Researcher: The target is the flagellar protein FliT from Clostridium, and the binder is a nanobody. Its site is a largely helical surface mixing charged and hydrophobic side chains.

Target sequence: MIKEYLLKYKGLTEAIIVNIKNDLDAETLMQKRGEILVKLLEDTSFNKQEIKNTYIRLSLESLDKILKEEINNARERNKEAIKEMKLRKNANSAYVKNINSINIFNKKI

Starting nanobody: EVQLVESGGGLVQAGGSLRLSCVASGIIFSEDNMAWYRQPPGNERDWVATIKGEYSSYADSVKGRFTVSRDNAKNTLYLQMNSLEPEDTATYYCWDIERDIWGQGTLVTVSS

How do the two meet at the start?

Modeller: Every structure and outcome here is a computed estimate, not a measurement. Numbering runs sequentially along each chain, without an antibody scheme.

In CDR1, binder N33 rests on target A15 and hydrogen-bonds to N19. In CDR2, T50, K52 and Y55 cover target V18, N22 and L24. In CDR3, W95, I97, E98 and D100 reach target K8, G11, L12, A15, L29 and K32. The framework contributes Y37, E44, D46 and W47.

Researcher: The first round makes N33K and I97F. What is the impact on binding?

Modeller: Predicted binding strength decreases sharply. The variant has no reliable placement, so its contacts are unknown. Lysine replaces the short amide bonded to target N19, and phenylalanine adds bulk where isoleucine meets target L12 and A15. Either could spoil the fit.

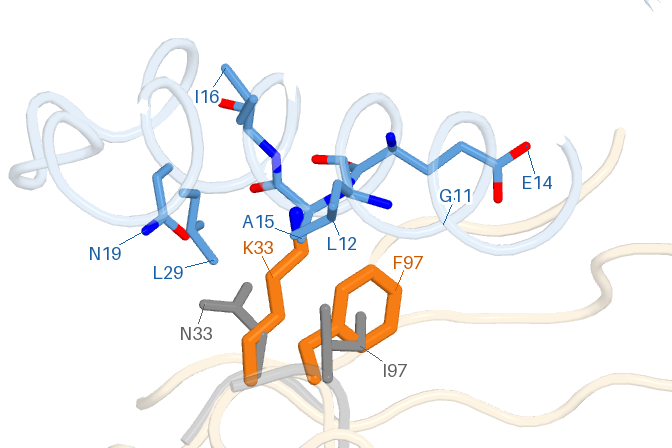
N33K and I97F laid onto the earlier pose near target L12, A15 and N19, with old side chains gray, new ones orange and target residues blue. The close-ups each come from a single predicted structure, whose polar contacts are dashed; the text goes by what most predictions agree on, which may be fewer bonds.

Researcher: Do W95V and E98W give the target a stronger partner than the running best?

Modeller: No, a weaker one is predicted. Valine loses the tryptophan's hold on target K8 and G11, plausibly because covering a glycine takes a broad side chain. W98 lies against target T28 and L29 but lacks the backbone hydrogen bond to K32. A new salt bridge from binder E44 to target K3 apparently cannot compensate.

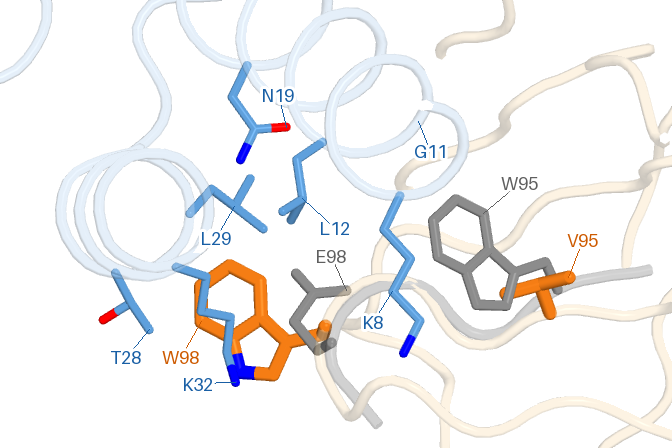
W95V and E98W with target K8, G11, T28, L29 and K32.

Researcher: Are T50R and K52T likely to hurt the interaction?

Modeller: Yes, they are expected to hurt it badly. In the running best, T50 touches target V18 and K52 lies along target L24, whereas the variant finds no dependable pose. Arginine may be too long for its space, or threonine too short to reach the leucine.

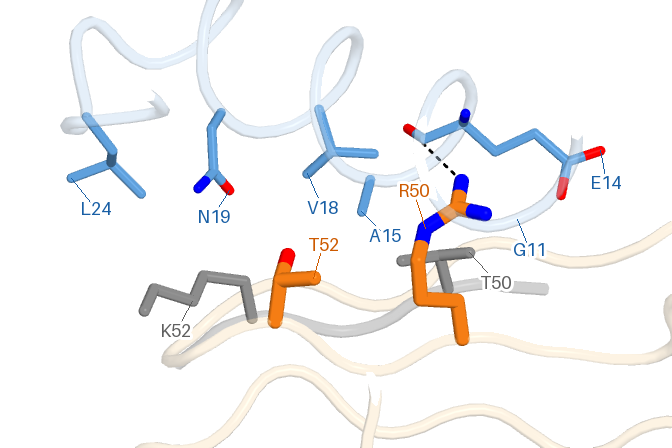
T50R and K52T with target E14, V18 and L24.

Researcher: What effect do F29I and E31D have?

Modeller: Computed binding strength increases, and this becomes the running best. Neither CDR1 position touches the target steadily, before or after. Binder E44 gains a salt bridge to target K3, but contacts at the changed positions do not explain the improvement.

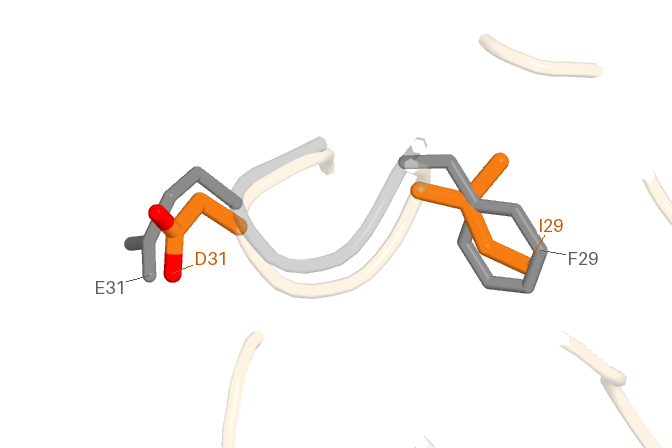
F29I and E31D, with no target residue close enough to be drawn.

Researcher: On that design, do T50R and Y55S make a stronger partner?

Modeller: No, a far weaker one in the prediction, with no trustworthy pose. Arginine brings length and charge where threonine now sits on target A15, while serine removes the ring covering target N22 and L24. Both crowding and lost packing are plausible.

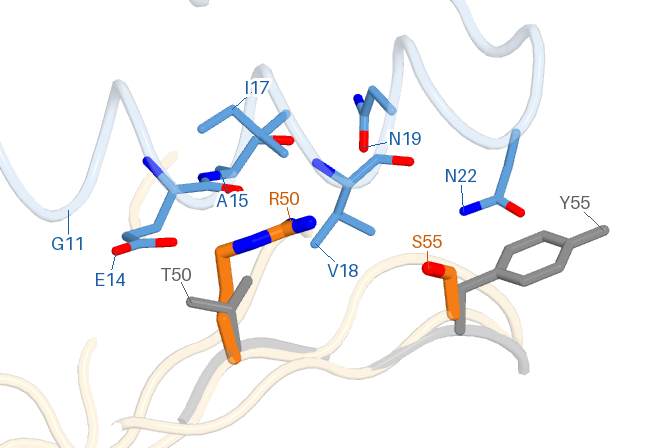
T50R and Y55S laid onto the earlier pose, near target A15, V18 and N22.

Researcher: Would N33K with Y55R harm the interaction?

Modeller: Yes, the modelled harm is large, and the binder cannot be placed with confidence. Long, positive side chains replace the amide at target N19 and the ring at target N22 and L24. Those uncharged partners offer no salt bridge in return.

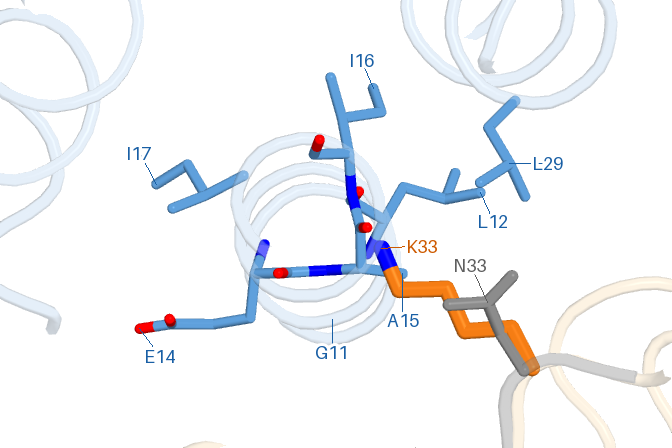
N33K laid onto the earlier pose, near target E14, A15 and L29.

Researcher: How do N33Q and E98V affect binding?

Modeller: Predicted binding strength decreases. Glutamine keeps the hydrogen bond to target N19 but leaves A15. Valine keeps the backbone bond to target K32 but leaves L29. Binder Y37 also loses a hydrogen bond to target L7's backbone, and binder I97 moves from target L12 to A15. Keeping the local hydrogen bonds seems insufficient.

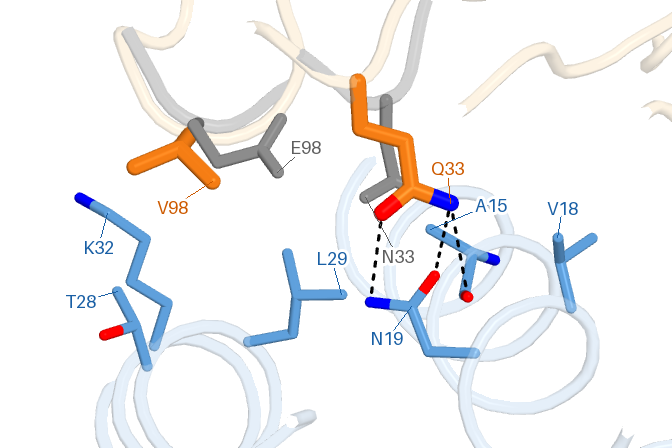
N33Q and E98V with target A15, N19, L29 and K32.

Researcher: Does pairing I28T with N33Q give a stronger partner?

Modeller: No, a much weaker one is expected. Binder position 28 makes no lasting contact either way. Q33 hydrogen-bonds to target N19 and the A15 backbone, but the pose shifts. Binder Y37 loses its bonds to the target backbone at L7 and G11, and binder D46 its salt bridge to target K10. The longer amide may push the binder out of register.

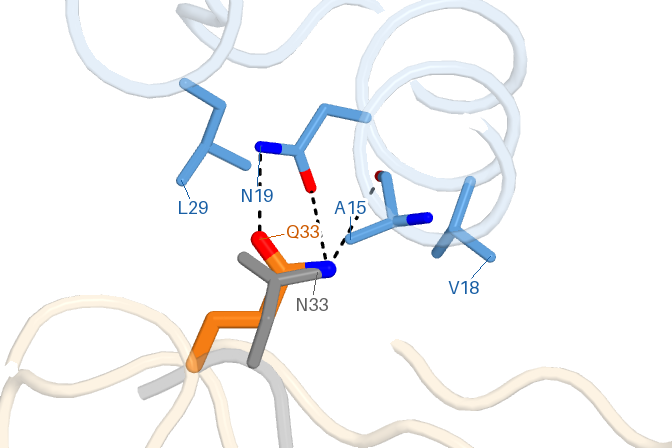
N33Q with target A15, V18 and N19.

Researcher: Is N33L alone likely to hurt?

Modeller: Yes, it is predicted to hurt severely, leaving no convincing pose. Leucine resembles asparagine in shape but is somewhat bulkier, and its side chain cannot hydrogen-bond to target N19. This single change suggests that the spot beside target A15 needs a compact polar group.

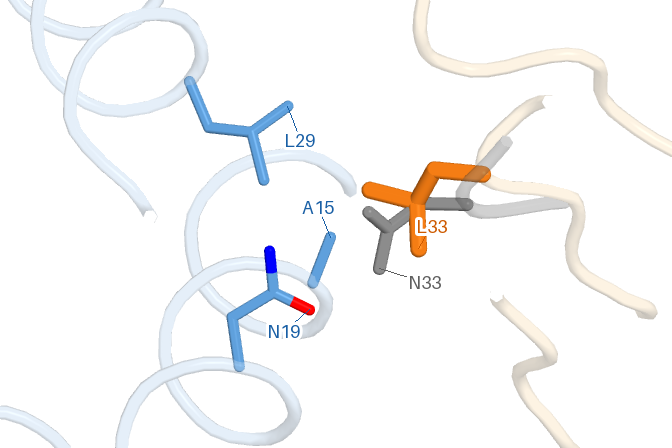
N33L with target A15, N19 and L29.

Researcher: What is the impact of D32E and N33F?

Modeller: Modelled binding strength falls steeply, and no reliable arrangement emerges. Binder D32 has no steady contact to lose, while phenylalanine puts a large nonpolar ring in place of the amide at target A15 and N19. That makes N33F the likelier cause, though it is not isolated.

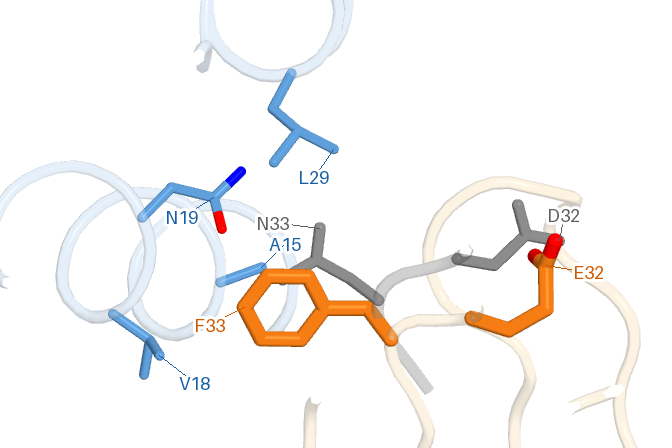
D32E and N33F with target A15, V18 and N19.

Researcher: Does S57R give the target a stronger partner?

Modeller: Yes, a stronger one is predicted, and the change is carried forward. Serine only grazes target E14 and V18. Arginine forms a salt bridge with E14 and lies across target I17 and V18. Its charged tip and long stem suit this mixed patch, apparently outweighing the nearby positive charge of target K21.

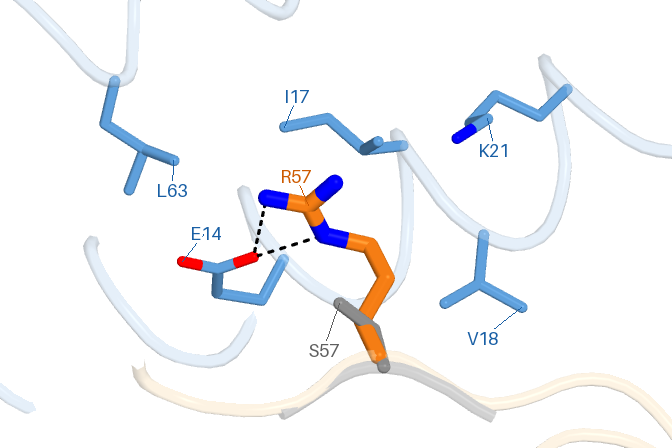
S57R with target E14, I17, V18 and K21.

Researcher: Would T50N damage the interaction?

Modeller: Yes, it is expected to weaken it. Threonine sits against target A15 and V18 in the running best. Asparagine instead touches target E14 and hydrogen-bonds to its backbone. The added bond probably does not repay the lost nonpolar contact.

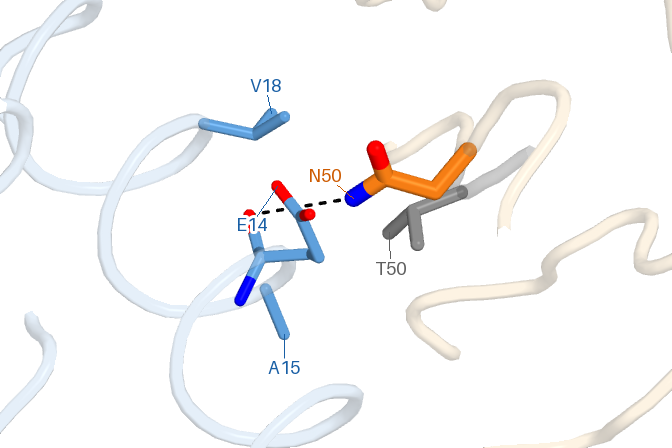
T50N with target E14, A15 and V18.

Researcher: What does R57D in the binder do?

Modeller: Computed binding strength decreases greatly. The salt bridge to target E14 and the packing on I17 and V18 disappear, and a negative charge now sits beside that glutamate. This supports the idea that arginine's charge and reach are what help here.

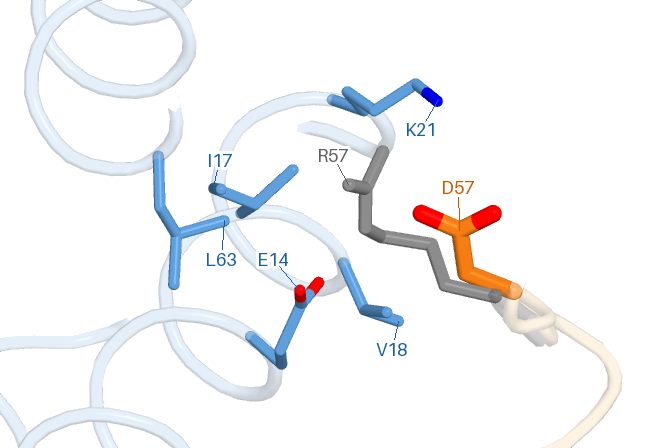
R57D with target E14, I17, V18 and K21.

Researcher: Do G53L and Y55H make a stronger partner than the running best?

Modeller: Yes, the prediction is a stronger one, and both changes stay. Leucine reaches target L24, where glycine has no steady contact. Histidine gives up tyrosine's contact with L24 but stays against target N22 and adds a hydrogen bond to it. Binder E44 loses its salt bridge to target K3. The pair seems to divide the nonpolar and polar work, so neither gets sole credit.

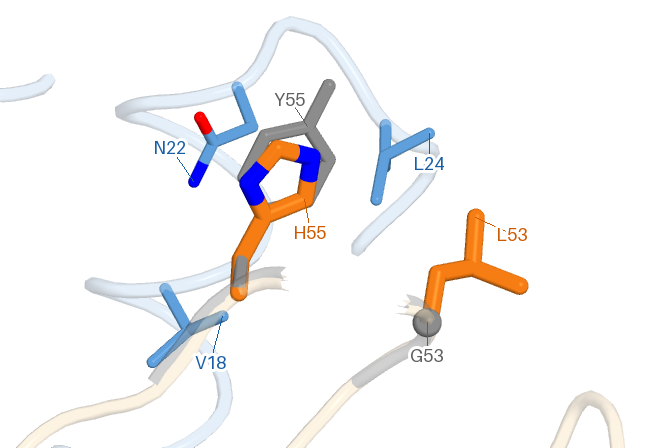
G53L and Y55H with target V18, N22 and L24.

Researcher: Is H55I likely to hurt?

Modeller: Yes, the predicted loss is large. Isoleucine touches target V18, K21 and N22 but cannot keep the hydrogen bond to N22. Binder L53 also comes off target L24, and binder W102 off target K8. Touching more neighbors apparently does not replace a flat ring with a polar group.

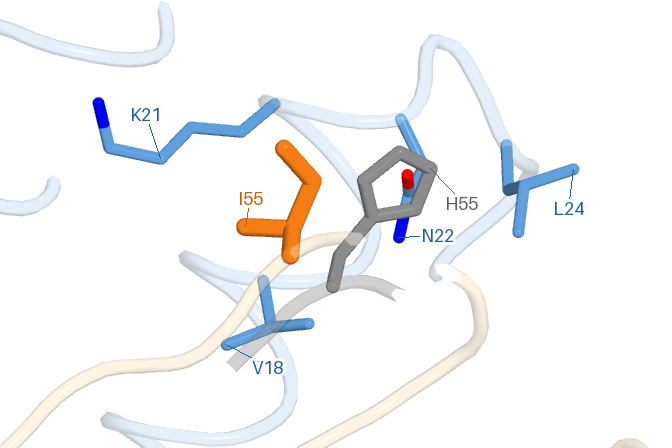
H55I with target V18, K21, N22 and L24.

Researcher: How do N33W and H55L affect binding?

Modeller: Expected binding strength drops sharply, with no credible pose. The changes replace the hydrogen-bond partners of target N19 and N22, and tryptophan is probably too bulky beside target A15. Their shares of the loss cannot be separated.

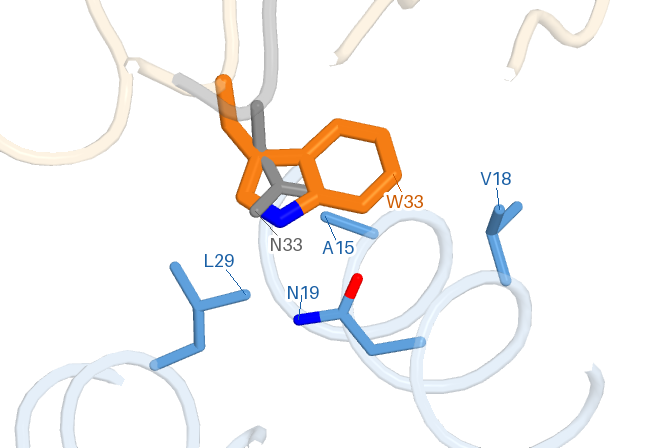
N33W with target A15, V18, N19 and L29.

Researcher: Which design is best overall?

Modeller: The one carrying F29I, E31D, G53L, Y55H and S57R. It is predicted to bind far better than the start, and its interface is modelled with confidence.

Final nanobody: EVQLVESGGGLVQAGGSLRLSCVASGIIISDDNMAWYRQPPGNERDWVATIKLEHSRYADSVKGRFTVSRDNAKNTLYLQMNSLEPEDTATYYCWDIERDIWGQGTLVTVSS

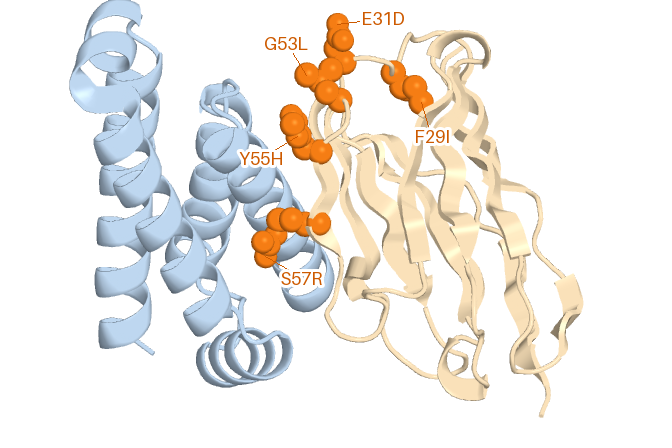
The whole final complex, with the target pale blue, the binder pale orange and side chains that differ from the start as orange spheres.

Researcher: What does this target want from a binder?

Modeller: The predictions favor compact side chains facing the helix around target A15: asparagine at binder position 33, bonded to target N19, and threonine at 50. Binder position 57 does best with a long, positive side chain that pairs with target E14 and covers I17 and V18. Leucine at 53 and histidine at 55 are favored together, matching target L24 and N22.

The best design also keeps binder W95 over target K8 and G11, I97 on target L12, and E98 at target L29 and K32. Binder Y37 bonds to the target backbone, W47 and W102 add aromatic packing, and E44, D46 and D100 form salt bridges with the target's R57, K10 and K8, respectively.

Single changes argue against leucine at binder position 33, asparagine at 50, isoleucine at 55 and a negative charge at 57. Long or bulky residues at 33, arginine at 50 and a small side chain at 95 also look unfavorable, though that evidence comes only from paired changes.